# A nanobody against a Corynebacterium M23 metallopeptidase

Target, an M23 family metallopeptidase (possibly one domain) from an unclassified Corynebacterium: MLLGLFPFPIPSRATSTTPLERNYISPITATADPGKITHGFDPPKKKWLAGHRGVDLAATVGQDIYAAQDGVIAFVGIVAGTPVLSIDHNDGIRTTYQPIDVTNPDISQGTVIQAGQVIGKLSPVGISHGQGLHWGARTGKDTYINPLSLLGAPVIRLKPLSNQ

Starting nanobody, numbered sequentially rather than by an antibody scheme: QVQLQESGGGLVQAGGSLRLSCAASGSISSLNRMGWYRQAPGKLRELVAAIYITGTIRYADSVKGRFTISRDNAKNTVYLQMNSLKAEDTAVYYCNAQENSGYDFENYWGQGTQVTVSS

Folding the sequences together gives this model.
Amino acid sequence: MLLGLFPFPIPSRATSTTPLERNYISPITATADPGKITHGFDPPKKKWLAGHRGVDLAATVGQDIYAAQDGVIAFVGIVAGTPVLSIDHNDGIRTTYQPIDVTNPDISQGTVIQAGQVIGKLSPVGISHGQGLHWGARTGKDTYINPLSLLGAPVIRLKPLSNQ
Amino acid sequence: QVQLQESGGGLVQAGGSLRLSCAASGSISSLNRMGWYRQAPGKLRELVAAIYITGTIRYADSVKGRFTISRDNAKNTVYLQMNSLKAEDTAVYYCNAQENSGYDFENYWGQGTQVTVSS
């Protein structure tokens, strides 16, 4: 039996009686509307290749950044010169927000946060294009998913109808 | 390179109790989080409970007040005390451990232990 050993599939959507389990909000708008998407999700074909492992959302330096879902702060620090914050959520997804200045001293690894809570401000450090916030979602070190798929858009349709 | 071993599953009558244990072994530097997920036939795997090295605890709403997670950091072992079991708790329970390496992280999973609650 080769299948069924993967311990945690990306939940495409729970088929349970809880339709709001994946009702994330945009870290820019604090709503299901992502805001202006300046660069879409384009994961590399192979992990050493270039690609886009999240989405870029338009934002202004100093703008408030919101937690996309309830969770626990997993990381706050500098990664390759860029200030980064990550949150672990109950569904096994870790979201990442960069570049972000975390000015509230009570926000550190292990801090419990709620969806819509301000977690920091858009940092000028690492913004080379003036494009705003990079927002990512992972289920493991190299396992990226499109964070837009987590928003409270129609939960029963993650793919467009084509010829059905 | 972490190995997880669950124990304590089995068959129990509704209203009964079970205690799951999961021990982590191998090349362990620091386990930021340990916890339990469950998967019933035809359903997606869901979080049951998680406990962080900081002492922070998270529960699924469906188990709050009935299940208690605890952790022995010295033994790298997590426990799940399951009380007032219901038929809806029937699932394979998987131990999970997360090891942080700065920005990066690794998730490790056990092979699962069956919990069956008979009415």

The site lay across several target strands and nearby loops. The binder's CDR2 sat over target Val72, while its CDR3 reached Phe75, Val79 and Val84 and the charged Asp88, Arg94 and Arg138. All structures and binding effects described here were computed, not measured in a laboratory.

## F105Y

Binder Phe105, in CDR3, packed against target Arg94, Arg138, Thr139 and Gly140. The prediction for F105Y was strongly affinity-reducing. The variant could not be placed reliably on the target, perhaps because the ring's surroundings did not accommodate a hydroxyl.

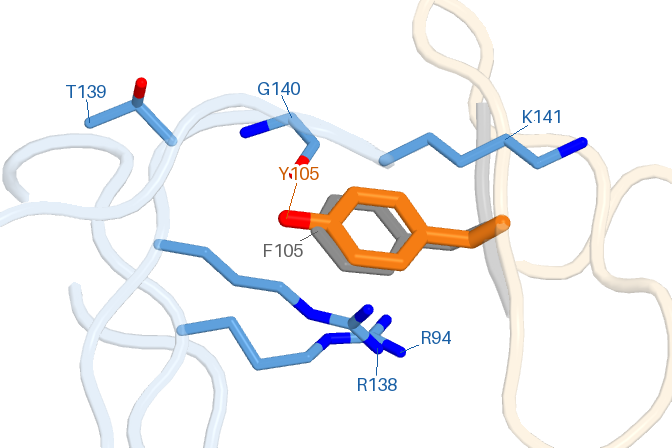
F105Y near target Arg94, Arg138 and Gly140, with the old side chain gray, the new one orange and target residues blue. The close-ups each come from a single predicted structure, whose polar contacts are dashed; the text counts only contacts that most of the models share.

## N100Q and N107D

In CDR3, Asn100 hydrogen-bonded to target Arg94, and Asn107 to the backbone of target Thr139. Together the mutations produced tighter predicted binding than the starting design, and both were kept.

Gln100 retained the Arg94 bond and also reached the target's Ala74 backbone, while Asp107 made no lasting contact. Binder Arg33 gained a salt bridge to target Asp88, and binder Asp104 lost one to Arg138. The longer amide may have helped, but neither mutation was tested alone.

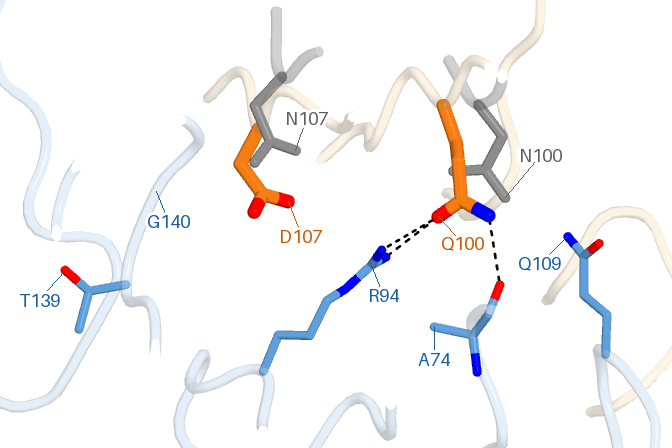
N100Q and N107D with target Ala74, Arg94 and Thr139.

## Q100P and G102D

Binder Gln100 bonded to target Ala74 and Arg94, and Gly102 grazed target Phe75. The binder with Q100P and G102D was predicted to underperform the best design so far by a wide margin. No dependable pose emerged. Proline cannot supply glutamine's hydrogen bonds, and either mutation could have restricted the shape of CDR3.

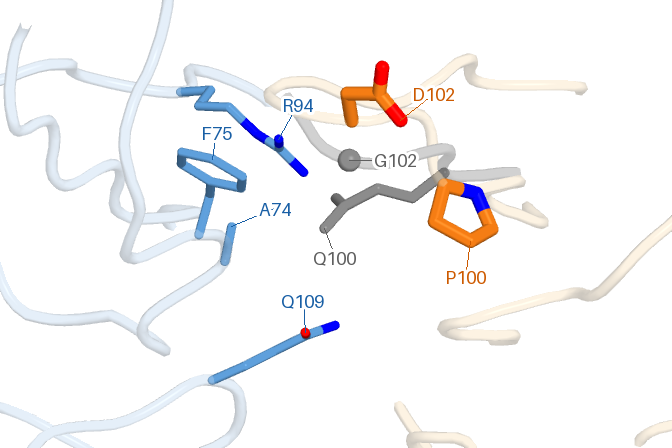
Q100P and G102D laid onto the earlier design's pose, with target Ala74, Phe75 and Arg94.

## R58L

Arg58, in CDR2, lay against target Val72 and Val112 and hydrogen-bonded to the Gly71 backbone. The computed effect of R58L on binding was favorable, and it was carried forward. Leu58 kept only the Val72 contact, which suggested that a compact nonpolar side chain suited this spot better than a long, charged one.

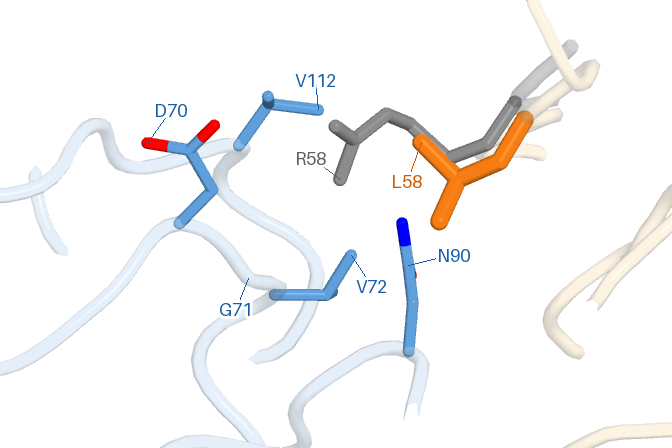
R58L with target Gly71, Val72 and Val112.

## Y52W and L58F

Binder Tyr52 and Leu58 both rested on target Val72. With Y52W and L58F, modelled affinity came out far behind the best design so far. Trp52 stayed on Val72, but Phe58 lay against target Asn90, and the binder shifted, losing the contact between its Leu47 and Asn90. The added bulk may have crowded this patch, though the pair could not be separated.

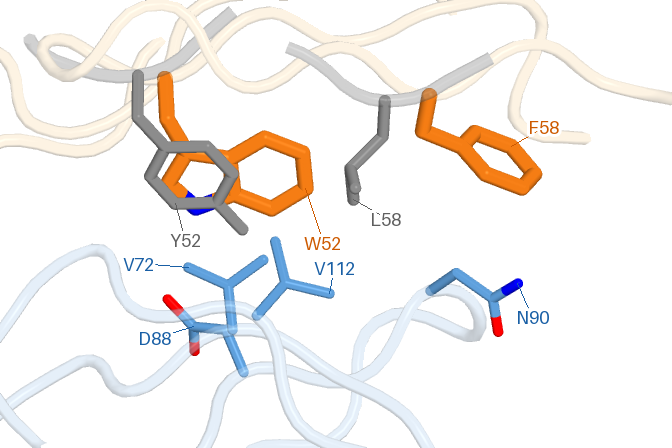
Y52W and L58F with target Val72, Asp88 and Asn90.

## Y103R

Tyr103, in CDR3, packed on target Phe75, Val79, Val84, Thr96 and Arg138, and made a backbone hydrogen bond to Arg138. Y103R was predicted to be strongly affinity-reducing. In an altered pose, Arg103 kept Phe75, Val79 and the backbone bond but left Val84 and Thr96. A positive charge close to Arg138, on a largely nonpolar patch, was the likely cost.

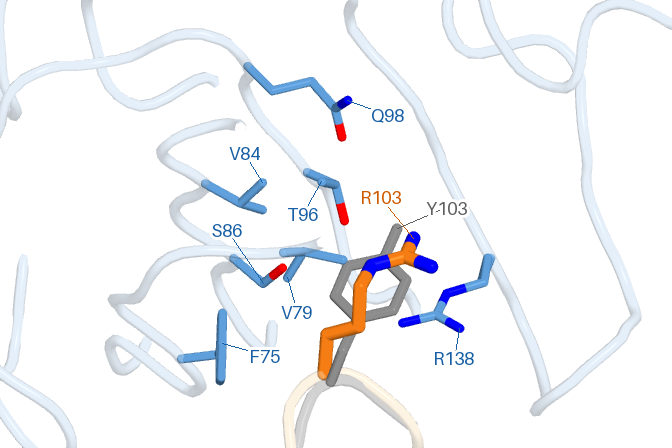
Y103R with target Phe75, Val79, Val84, Thr96 and Arg138.

## T54Y and Q100D

Thr54, in CDR2, touched target Gln109 and Gly110, while Gln100 bonded to target Ala74 and Arg94. The two mutations produced much looser predicted binding than the best design so far.

Tyr54 kept the same partners, and Asp100 formed a salt bridge with Arg94 but no longer reached Ala74. The pose moved, and binder Asn32 lost its bond to Gln109. The new salt bridge evidently did not offset the other changes.

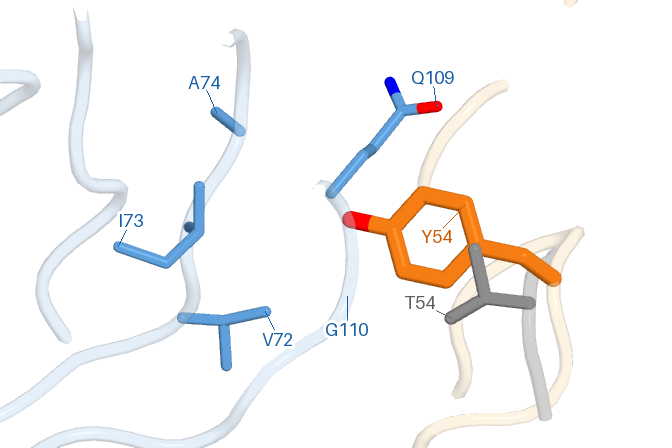
T54Y with target Gln109 and Gly110.

## L58N

Binder Leu58 packed on target Val72. The L58N variant was predicted to underperform the best design so far. Asn58 hydrogen-bonded to target Asn90 instead, and the binder settled differently. As with arginine, a hydrogen bond here seemed to be worth less than leucine's nonpolar packing.

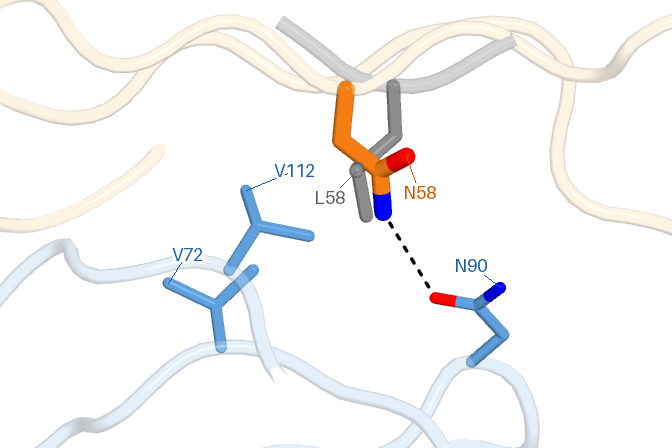
L58N with target Val72, Asn90 and Val112.

## Q98E and Y103I

Gln98, in CDR3, hydrogen-bonded to target Asp88 and Arg94, and Tyr103 covered the patch between target Phe75 and Arg138. The predicted effect of Q98E with Y103I was favorable, and both entered the best design so far.

Glu98 formed a salt bridge with Arg94, and Ile103 packed on target Val79, Val84 and Thr96. As the pose shifted, binder Tyr37 met target Arg13, and Gln100 lost its Ala74 bond. Like charges also drew close: Glu98 to Asp88, and binder Arg33 to Arg13 and Arg94. The salt bridge, the aliphatic packing or both may have outweighed these costs.

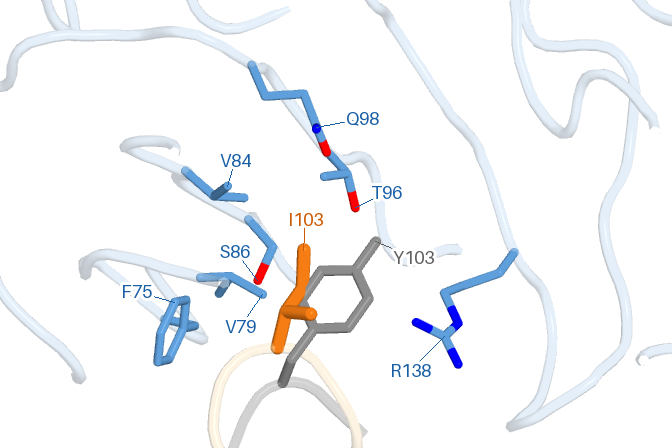
Y103I with target Val79, Val84, Thr96 and Arg138.

## N32S and S101E

Asn32, in CDR1, now only brushed target Gln109, and Ser101, in CDR3, had no consistent partner. With N32S and S101E, computed affinity came out about even, and neither was adopted. Ser32 also brushed Gln109 and Glu101 remained free, so both positions appeared peripheral.

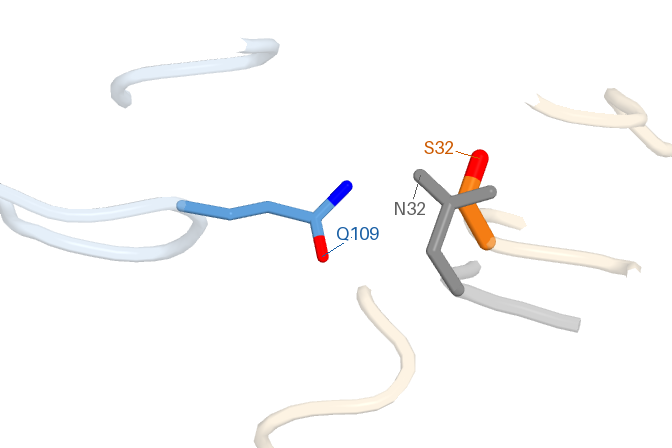
N32S with target Gln109.

## T54Y and G102V

Binder Thr54 rested on target Gly110, and Gly102 lay at the edge of target Phe75. The pair was predicted to be affinity-reducing. Tyr54 only skimmed target Gln109, Val102 found no stable contact, and in the shifted pose binder Tyr37 left target Arg13. Either larger side chain may have disturbed the fit without adding packing of its own.

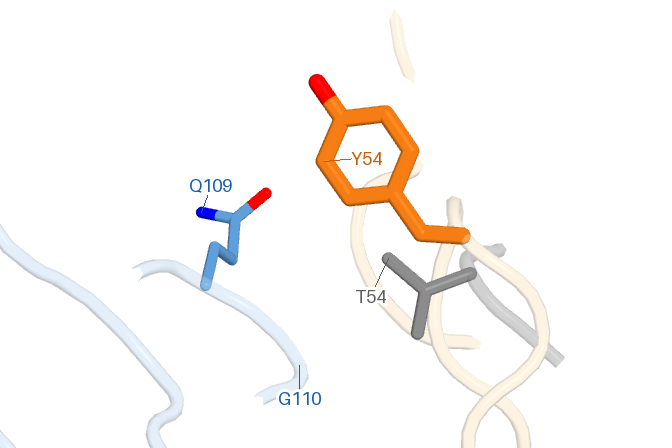
T54Y with target Gln109 and Gly110.

## N32S

Binder Asn32, in marginal contact with target Gln109, was next mutated alone. N32S produced roughly equivalent predicted binding and was not kept. Serine touched Gln109 just as lightly, supporting the view that this contact mattered little.

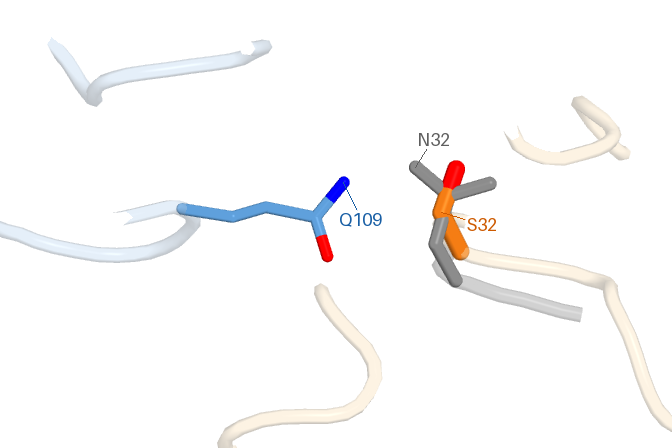
N32S with target Gln109.

## D104Y and F105Y

In CDR3, Asp104 grazed target Arg138, while Phe105 packed on target Arg94, Arg138, Gly140 and Lys141. The binder with D104Y and F105Y was predicted to fall short of the best design so far. Tyr104 made no steady contact, Tyr105 traded the ring's packing for a hydrogen bond to Arg138, and the pose changed. The earlier result for F105Y alone made that trade the likelier cause.

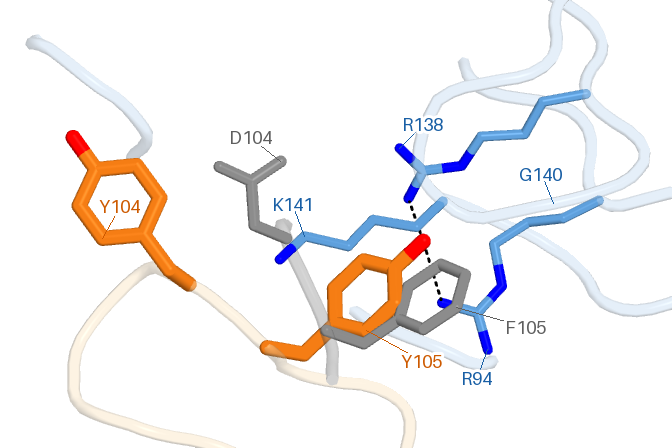
D104Y and F105Y with target Arg94, Arg138, Gly140 and Lys141.

## N32S and I103A

Binder Asn32 skimmed target Gln109, and Ile103 packed on target Val79, Val84 and Thr96. The computed effect of N32S with I103A was about neutral, so the best design so far stood.

Ser32 behaved as before, and Ala103 touched only Val79. Binder Phe105 gained a backbone bond to target Lys141, while Tyr37 and Thr54 lost their contacts. Since N32S alone was neutral, a large side chain at 103 seemed dispensable, although the contacts did not explain why.

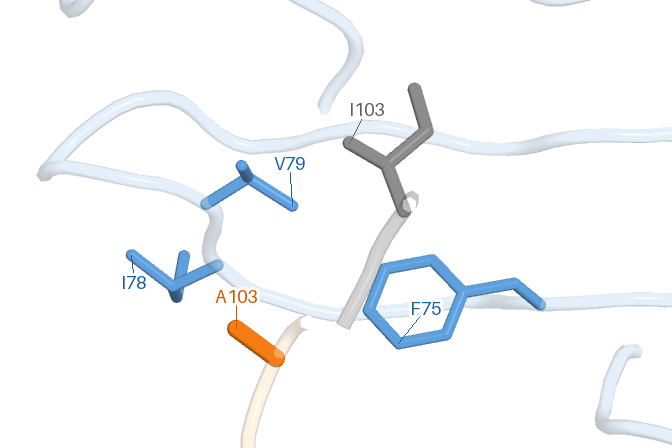
I103A with target Phe75, Ile78 and Val79, the old binder laid onto the new pose.

## L58N and I103V

Binder Leu58 by now lay against target Asp88, His89 and Asn90, with Ile103 still on Val79, Val84 and Thr96. With L58N and I103V, predicted affinity came out far behind the best design so far.

Asn58 again bonded to Asn90, while binder Leu47 lost its packing on target Gly92 and binder Tyr59 its backbone bond to Asn90. Val103 touched target Phe75 and Val79 and made a backbone bond to Arg138. Because L58N had been unfavorable before and alanine was tolerated at 103, losing leucine was the likelier cause, though valine may have contributed.

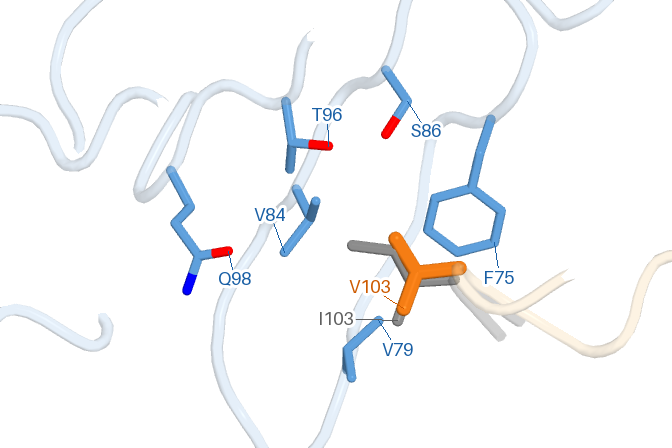
I103V with target Phe75, Val79, Val84 and Thr96.

## The resulting design

The best design overall carried R58L, Q98E, N100Q, Y103I and N107D. It had a confidently modelled interface and was predicted to bind far better than the starting nanobody.

Final sequence: QVQLQESGGGLVQAGGSLRLSCAASGSISSLNRMGWYRQAPGKLRELVAAIYITGTILYADSVKGRFTISRDNAKNTVYLQMNSLKAEDTAVYYCNAEEQSGIDFEDYWGQGTQVTVSS

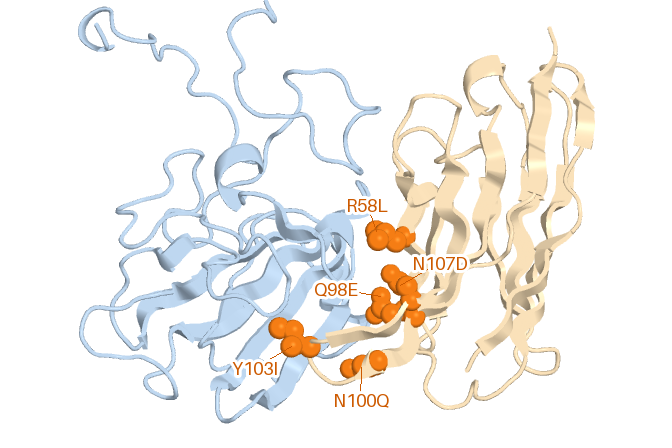
The whole final complex, with the target pale blue, the binder pale orange and side chains that differ from the start as orange spheres.

## What this target wants from a binder

The predictions favored two main areas of contact. In CDR2, Tyr52 and Thr56 covered target Val72, while Leu58 packed along Asp88 to Asn90, with Leu47, Tyr59 and Asp61 also engaging Asn90. Position 58 did best with a medium-sized aliphatic side chain, outperforming arginine and asparagine.

In CDR3, the predictions favored phenylalanine over tyrosine at 105, against target Arg94, Arg138 and Gly140. They also favored an acidic Glu98 facing Arg94 together with a nonpolar Ile103 on Val79, Val84 and Thr96, although alanine served about as well at 103. Gln100 and Asp107 arrived as a favorable pair, but neither held a steady contact in the final model. Positions 32 and 101 tolerated the mutations tried.

The predictions argued against a positive charge at 103 and against trading packing for a hydrogen bond at 58 or 105. Larger rings at 52 and 58, tyrosine at 54, proline or aspartate at 100, and replacements for Gly102 also fared poorly, but these were tested only in pairs, so their individual costs remained uncertain.